# Designing a nanobody against an NTF2 family protein

The target is a nuclear transport factor 2 (NTF2) family protein from Sphingosinicella: MSDERDDLQAVERAFWFGDAEHYRACLTPGCLMVFPGMGIVGRKQLIAGIEAGPRWSAVSFQDWRRDDPQEGVAIVAYRATATRAGMDAPYRALCGSVHVRDGGRWRLAFHQQSIEG

The starting binder is a nanobody: QVQLVETGGGLVQAGGSLRLSCAASGSTFSIDYMGWFRQAPGKEREFVATIFFSDGSTYYADSVKGRFTISRDNGKNMVYLQMHSLKPEDTAIYYCAAGIKLEYTNIPHFDYWGQGTQVTVSS

The predicted pose of the binder on its target:
Amino acid sequence: MSDERDDLQAVERAFWFGDAEHYRACLTPGCLMVFPGMGIVGRKQLIAGIEAGPRWSAVSFQDWRRDDPQEGVAIVAYRATATRAGMDAPYRALCGSVHVRDGGRWRLAFHQQSIEG
Amino acid sequence: QVQLVETGGGLVQAGGSLRLSCAASGSTFSIDYMGWFRQAPGKEREFVATIFFSDGSTYYADSVKGRFTISRDNGKNMVYLQMHSLKPEDTAIYYCAAGIKLEYTNIPHFDYWGQGTQVTVSS
């Protein structure tokens, strides 16, 4: 298989569904995320927050774009539509992520969501 | 305006059990979820457990799974943390917290906090 290098959509989706153990294993040590309402969060706060609440039950990506500015670094941008139990309407966001290759696997270094009306 | 008051802390031997209570008063109708956090001396405050009132779902930190249970009374006025198989590393001030609405990120924000109750586990 040409590897997980070519399947960053699956890697990205794993963070939408993943529990805290997934985040511990697959974030870089210095990962930063930016969320609507929460602002800028680091690795420790992020993992604690993931532990404390539900995960998405479904997500789809549209307008997916990827650029690898150098080997082992991938920038992805996409539109997400996500749902969980108890929501009347899906969550829609424009998203960006930076993944870095480390020890034969991708780790998430940066992620941002902006609410898309 | 919500006030949270924790009770039930104290000194307990390792392997023992303790039950913490959190009484909520004020405008409690708006609360959607409550949780417990703890902070040991020299350490950052850490998540322990959450309960969501809309569907009764519960979430736990890995360090307490299987040993601690969060529960509530018939309303939003009392939340409990039943702790079993206590270890010295569970020693901390335990805080009750409450939130009004789960954000779109699925990461709960806690708007209200209690003053904390000390739990000390001796070996």
């Amino acid at each position: 298989m040409s590897d997980e290098r070519d399947d960053l959509q699956a890697v990205e989706r794993a963070f939408w569904f993943g529990d805290a153990e997934h985040y511990r294993a697959c974030l870089t040590p210095g990962c930063l995320m930016v969320f609507p309402g929460m602002g800028i969060v680091g690795r420790k706060q992020l993992i604690a927050g993931i532990e404390a609440g539900p995960r998405w039950s479904a997500v789809s990506f549209q307008d997916w774009r990827r650029d690898d500015p150098q080997e082992g670094v991938a920038i992805v941008a996409y539109r997400a539509t996500a749902t969980r139990a108890g929501m009347d309407a899906p969550y829609r966001a424009l998203c960006g992520s930076v993944h870095v290759r480390d020890g034969g696997r991708w780790r998430l270094a940066f992620h941002q969501q902006s609410i898309e009306g | 305006q919500v006030q949270l008051v924790e009770t039930g802390g104290g000194l307990v031997q390792a392997g023992g059990s303790l039950r913490l209570s959190c009484a909520a008063s004020g405008s409690t109708f708006s609360i959607d979820y409550m949780g417990w956090f703890r902070q040991a001396p020299g350490k950052e405050r850490e998540f322990v457990a959450t309960i969501f009132f809309s569907d009764g779902s519960t979430y736990y930190a890995d360090s307490v799974k299987g040993r601690f249970t969060i529960s509530r009374d018939n309303g939003k006025n009392m939340v409990y943390l039943q702790m079993h198989s206590l270890k010295p590393e569970d020693t901390a001030i335990y805080y009750c917290a409450a939130g009004i609405k789960l954000e779109y990120t699925n990461i709960p924000h806690f708007d209200y906090w209690g003053q904390g109750t000390q739990v000390t586990v001796s070996s």

Numbering runs sequentially along each chain, not by an antibody scheme. All structures and effects on binding here come from computation, not experiment.

The site includes a target helix ending at A52, the following loop at G53 and P54, and a largely hydrophobic patch around F35, M38 and W56, with R84 nearby. The binder's F47, T50, F52 and Y59 meet the helix end and loop, while its CDR3 reaches the patch. Each variant builds on the best design so far.

## P108→D

P108→D presumably makes the binder far inferior to the starting design. This CDR3 proline rests on target A52 and G53, and the variant has no reliable pose. A carboxylate may be poorly tolerated against residues that offer no countercharge.

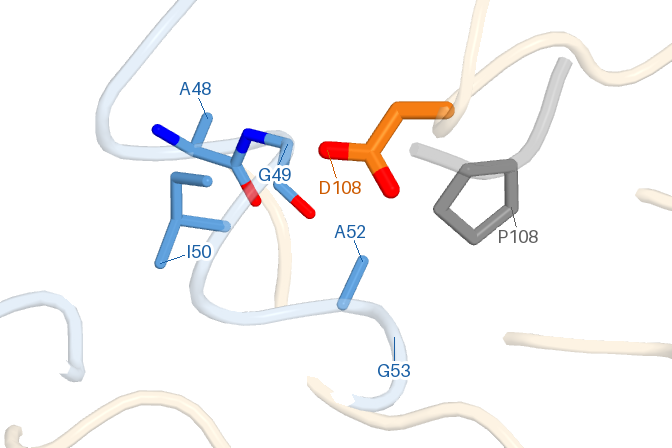
P108→D overlaid on the earlier pose near target A52 and G53, with the old side chain gray, the new one orange and target residues blue. Here and below, any dashes link polar atoms that lie close in one sampled model; the description keeps to bonds found in a majority of the models.

## Y104→F/N106→L/P108→L

The predicted change for Y104→F/N106→L/P108→L is a large loss of binding. In CDR3, Y104 contacts target Y91 and I115, and N106 hydrogen-bonds to target R84. The mutations remove polar groups and the proline ring together, and no dependable pose emerges to show which matters.

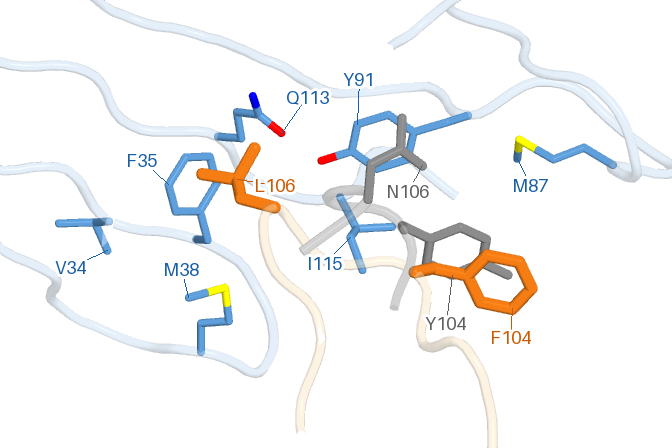
Y104→F and N106→L overlaid on the earlier pose near target F35, Y91 and I115.

## F52→D

For F52→D, modelled binding falls far below the starting design's. The CDR2 ring lies against target G53 and P54, and the variant cannot be placed with confidence. Aspartate probably lacks the broad nonpolar face that suits proline and exposed backbone.

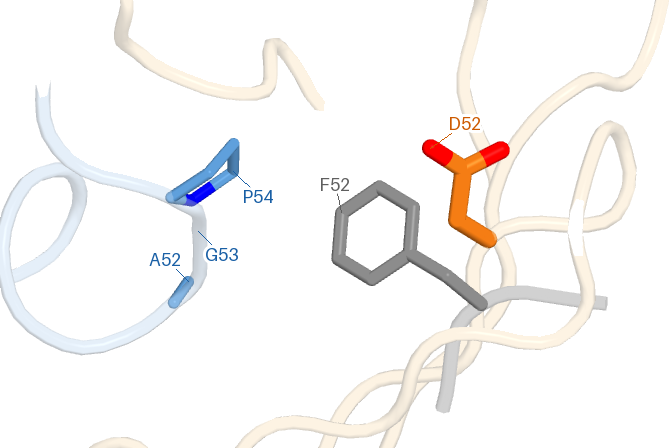
F52→D beside target G53 and P54.

## Y59→A/L102→I

Bearing Y59→A/L102→I, the binder is expected to bind much less strongly. Y59 in CDR2 covers target A52, G53 and P54, while L102 in CDR3 touches P54 and R84. The new pose is uncertain. Losing the ring is the larger chemical change, but it is not isolated here.

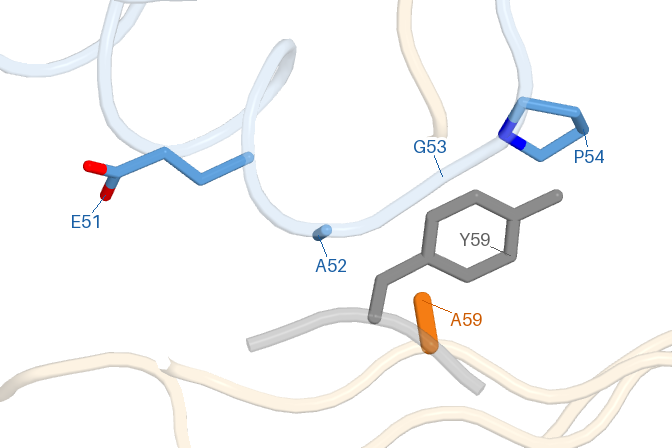
Y59→A beside target A52, G53 and P54.

## P108→T

P108→T makes the binder superior to the starting design in predicted binding. Threonine keeps contact with target A52, forms a backbone-to-backbone hydrogen bond with G49, and bonds to the backbone of G53. Unlike proline, it has an amide hydrogen to offer, and its small, neutral side chain apparently fits where aspartate does not.

Nearby, binder T105 gains target M38 and a backbone bond to R84, while N106 trades target P54 and R84 for F35. The mutation is kept.

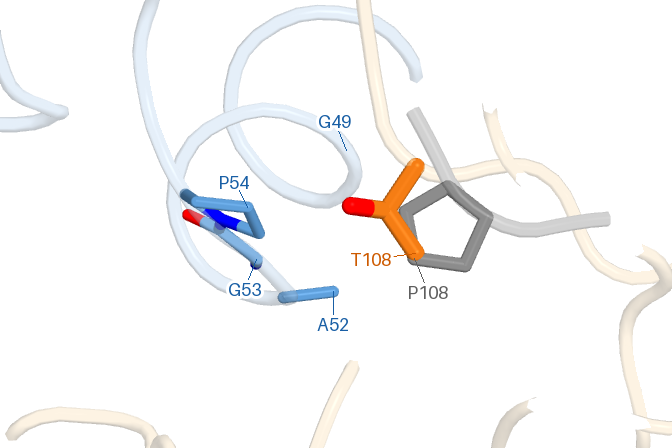
P108→T beside target G49, A52 and G53.

## T50→V/Y59→K/L102→M

The computed effect of T50→V/Y59→K/L102→M is a steep decrease in binding, with no trustworthy pose. Valine lacks the hydroxyl by which CDR2's T50 bonds to the target A52 backbone, and lysine replaces the Y59 ring with a flexible, charged chain. Either could contribute, as could the change at 102.

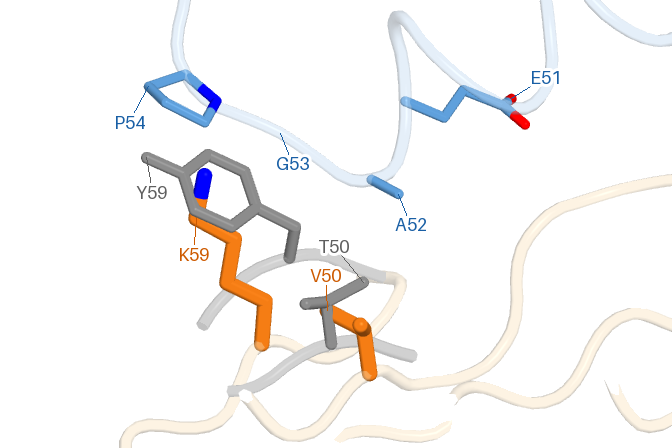
T50→V and Y59→K near target A52, G53 and P54.

## F110→L

With F110→L, the predicted result is a loss relative to the best design so far. This CDR3 phenylalanine reaches target A52, whereas leucine makes no lasting contact. Binder T50 now packs against A52, but that does not appear to replace the ring.

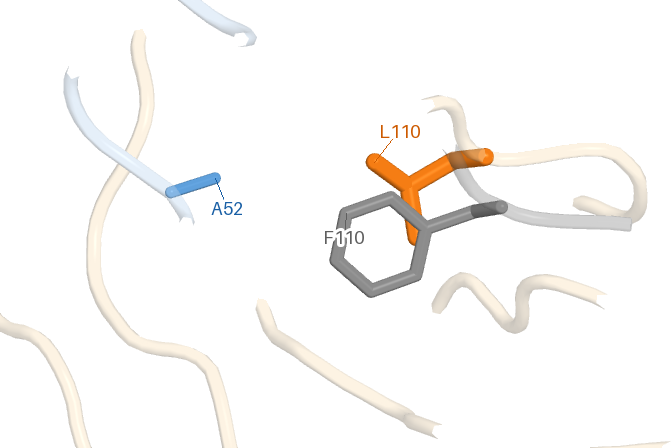
F110→L beside target A52.

## L102→W/E103→Y/Y104→M

Carrying L102→W/E103→Y/Y104→M, the binder is predicted to bind less strongly. W102 keeps the backbone bond to target R84 but packs on A85 and G86 instead of P54 and R84. Y103 settles against target M87, which glutamate only grazed. M104 merely brushes target I115, where tyrosine packed, and that loss may outweigh the new contacts.

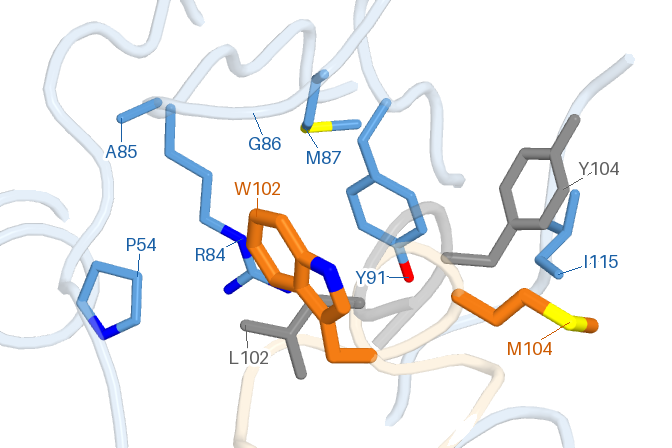
L102→W and Y104→M near target R84, A85, G86 and I115.

## L102→I/T105→S

L102→I/T105→S leaves modelled binding on par with the best design so far. Both positions keep their backbone bonds to target R84 but lose their packing, on P54 and R84 for 102 and on M38 for 105. Binder Y104 gains target Y91, perhaps compensating. Neither mutation is kept, but isoleucine's tolerance here points to Y59→A in the earlier pair.

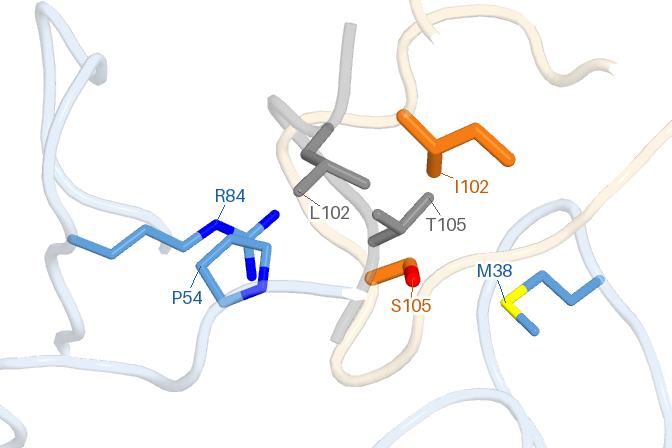
L102→I and T105→S near target M38, P54 and R84.

## Y59→P

For Y59→P, the prediction is a large drop in binding. Proline retains target A52 but loses G53 and P54. The tyrosine's reach across all three seems important, although proline may also disturb the binder's backbone.

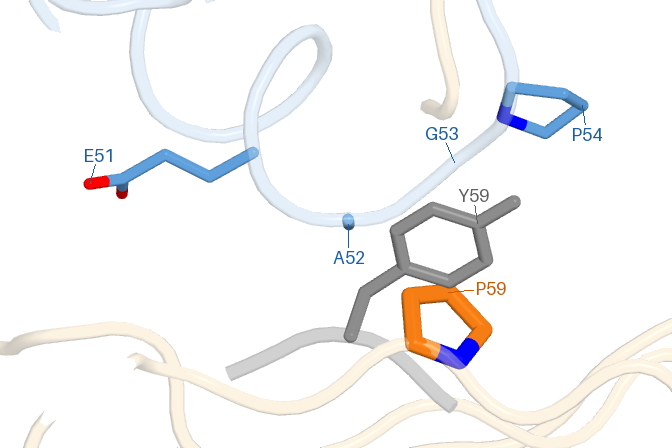
Y59→P beside target A52, G53 and P54.

## F52→L/L102→D/F110→L

With F52→L/L102→D/F110→L, computed binding is far below the best design so far, and the pose is unresolved. Two rings that rest on target A52 to P54 disappear, and position 102 becomes acidic. F110→L is unfavorable alone, but the others' shares are unknown.

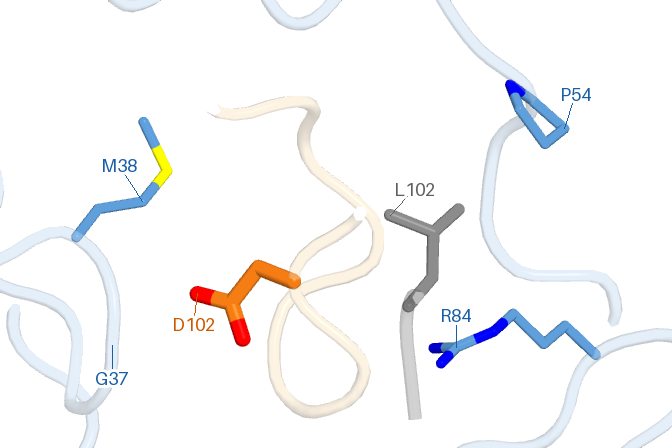
L102→D near target M38, P54 and R84.

## T50→M

Bearing T50→M, the binder is expected to bind much more weakly, and no convincing pose is found. Methionine cannot reproduce threonine's hydroxyl bond to the target A52 backbone, and its length may crowd the site.

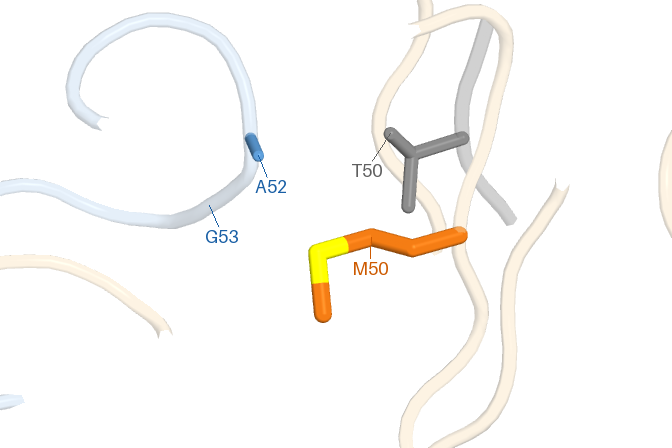
T50→M beside target A52 and G53.

## L102→R/T105→M

L102→R/T105→M presumably makes the binder superior to the best design so far. R102 gives up target P54 and R84 and only skims G37 and M38. M105 keeps threonine's contact with target M38 and its backbone bond to R84.

Elsewhere, binder Y104 gains target Y91, N106 hydrogen-bonds to Q113, and H109 to Q45. The benefit may therefore come from CDR3 settling differently, and neither mutation can take sole credit. Both are kept.

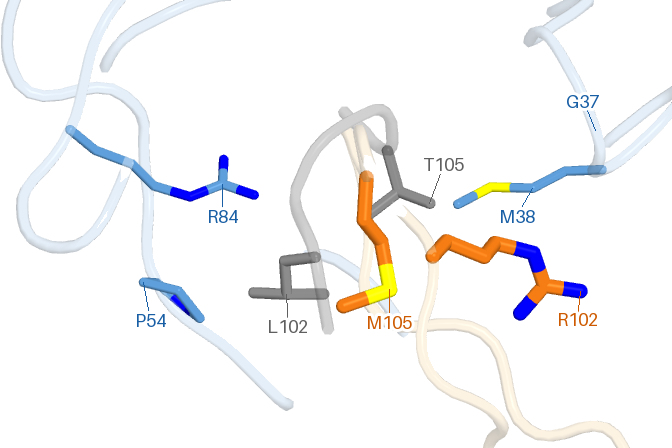
L102→R and T105→M near target G37, M38 and R84.

## F29→S/N106→D/H109→F

The predicted change for F29→S/N106→D/H109→F is an increase in binding. Position 29, in CDR1, has no steady target contact in either form. D106 keeps asparagine's contacts with target F35, R55, W56 and Q113, drops a hydrogen bond to Y91, and adds a salt bridge to R55. F109 still touches target M38 and replaces the hydrogen bond to Q45 with packing.

Charge pairing and added nonpolar surface are both plausible causes. All three mutations carry forward.

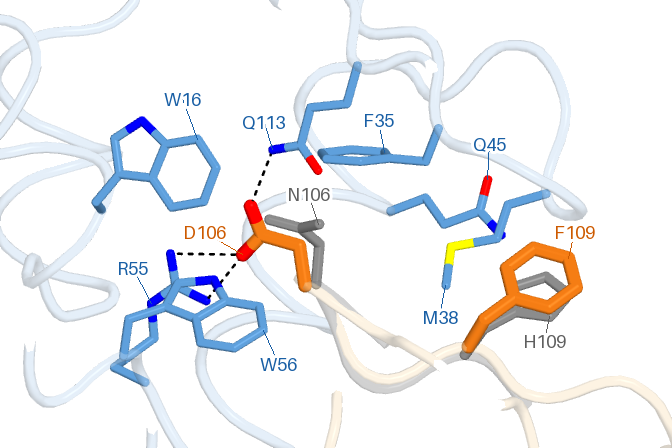
N106→D and H109→F near target M38, Q45, R55, W56 and Q113.

## R102→Y/Y104→F

For R102→Y/Y104→F, the modelled result is a loss relative to the best design so far. In that design R102 hydrogen-bonds to the target G37 backbone and packs on M38, whereas tyrosine only rests on G37. F104 keeps target Y91 and I115 but loses P36, and binder T108 loses its bond to target G53. These losses probably add up, though the mutations cannot be separated.

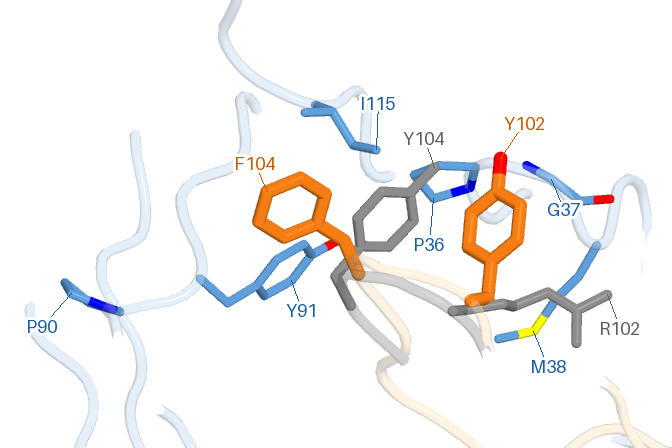
R102→Y and Y104→F near target P36, G37, M38, Y91 and I115.

## M105→W

Bearing M105→W, the binder is predicted to bind less strongly. The backbone bond to target R84 survives, but the side chain leaves M38 and packs on R84. The rigid indole may be too bulky for the space that methionine occupies.

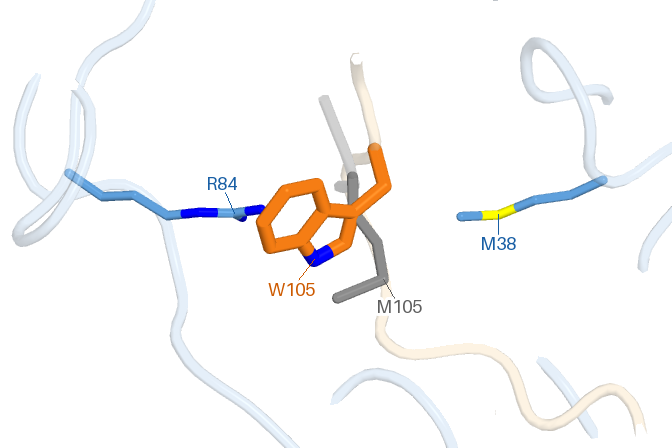
M105→W near target M38 and R84.

## What the target wants

The best design overall carries F29→S/L102→R/T105→M/N106→D/P108→T/H109→F. It has a confidently modelled interface and far better predicted binding than the start.

Its sequence is: QVQLVETGGGLVQAGGSLRLSCAASGSTSSIDYMGWFRQAPGKEREFVATIFFSDGSTYYADSVKGRFTISRDNGKNMVYLQMHSLKPEDTAIYYCAAGIKREYMDITFFDYWGQGTQVTVSS

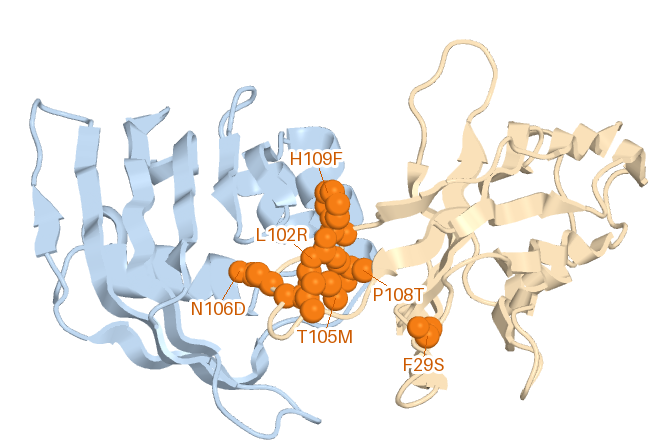
The whole final complex, with the target pale blue, the binder pale orange and side chains that differ from the start as orange spheres.

Around target A52, G53 and P54, the predictions favor aromatic rings at binder positions 52, 59 and 110, and small, neutral threonines at 50 and 108 that can bond to target backbone.

Along the rest of CDR3, they favor R102 against target G37, Y104 against P36, Y91 and I115, a flexible M105 and an aromatic F109 against M38, and D106 paired with R55. These preferences rest mostly on combined mutations. Binder I107 fills the hydrophobic patch, F47 meets the target helix, and E44 pairs with target K44, but none of the three is varied.

The predictions argue against removing the rings at 52, 59 or 110, placing methionine at 50 or tryptophan at 105, and putting aspartate at 52 or 108. An acidic side chain appears to suit this target where a positive partner is within reach.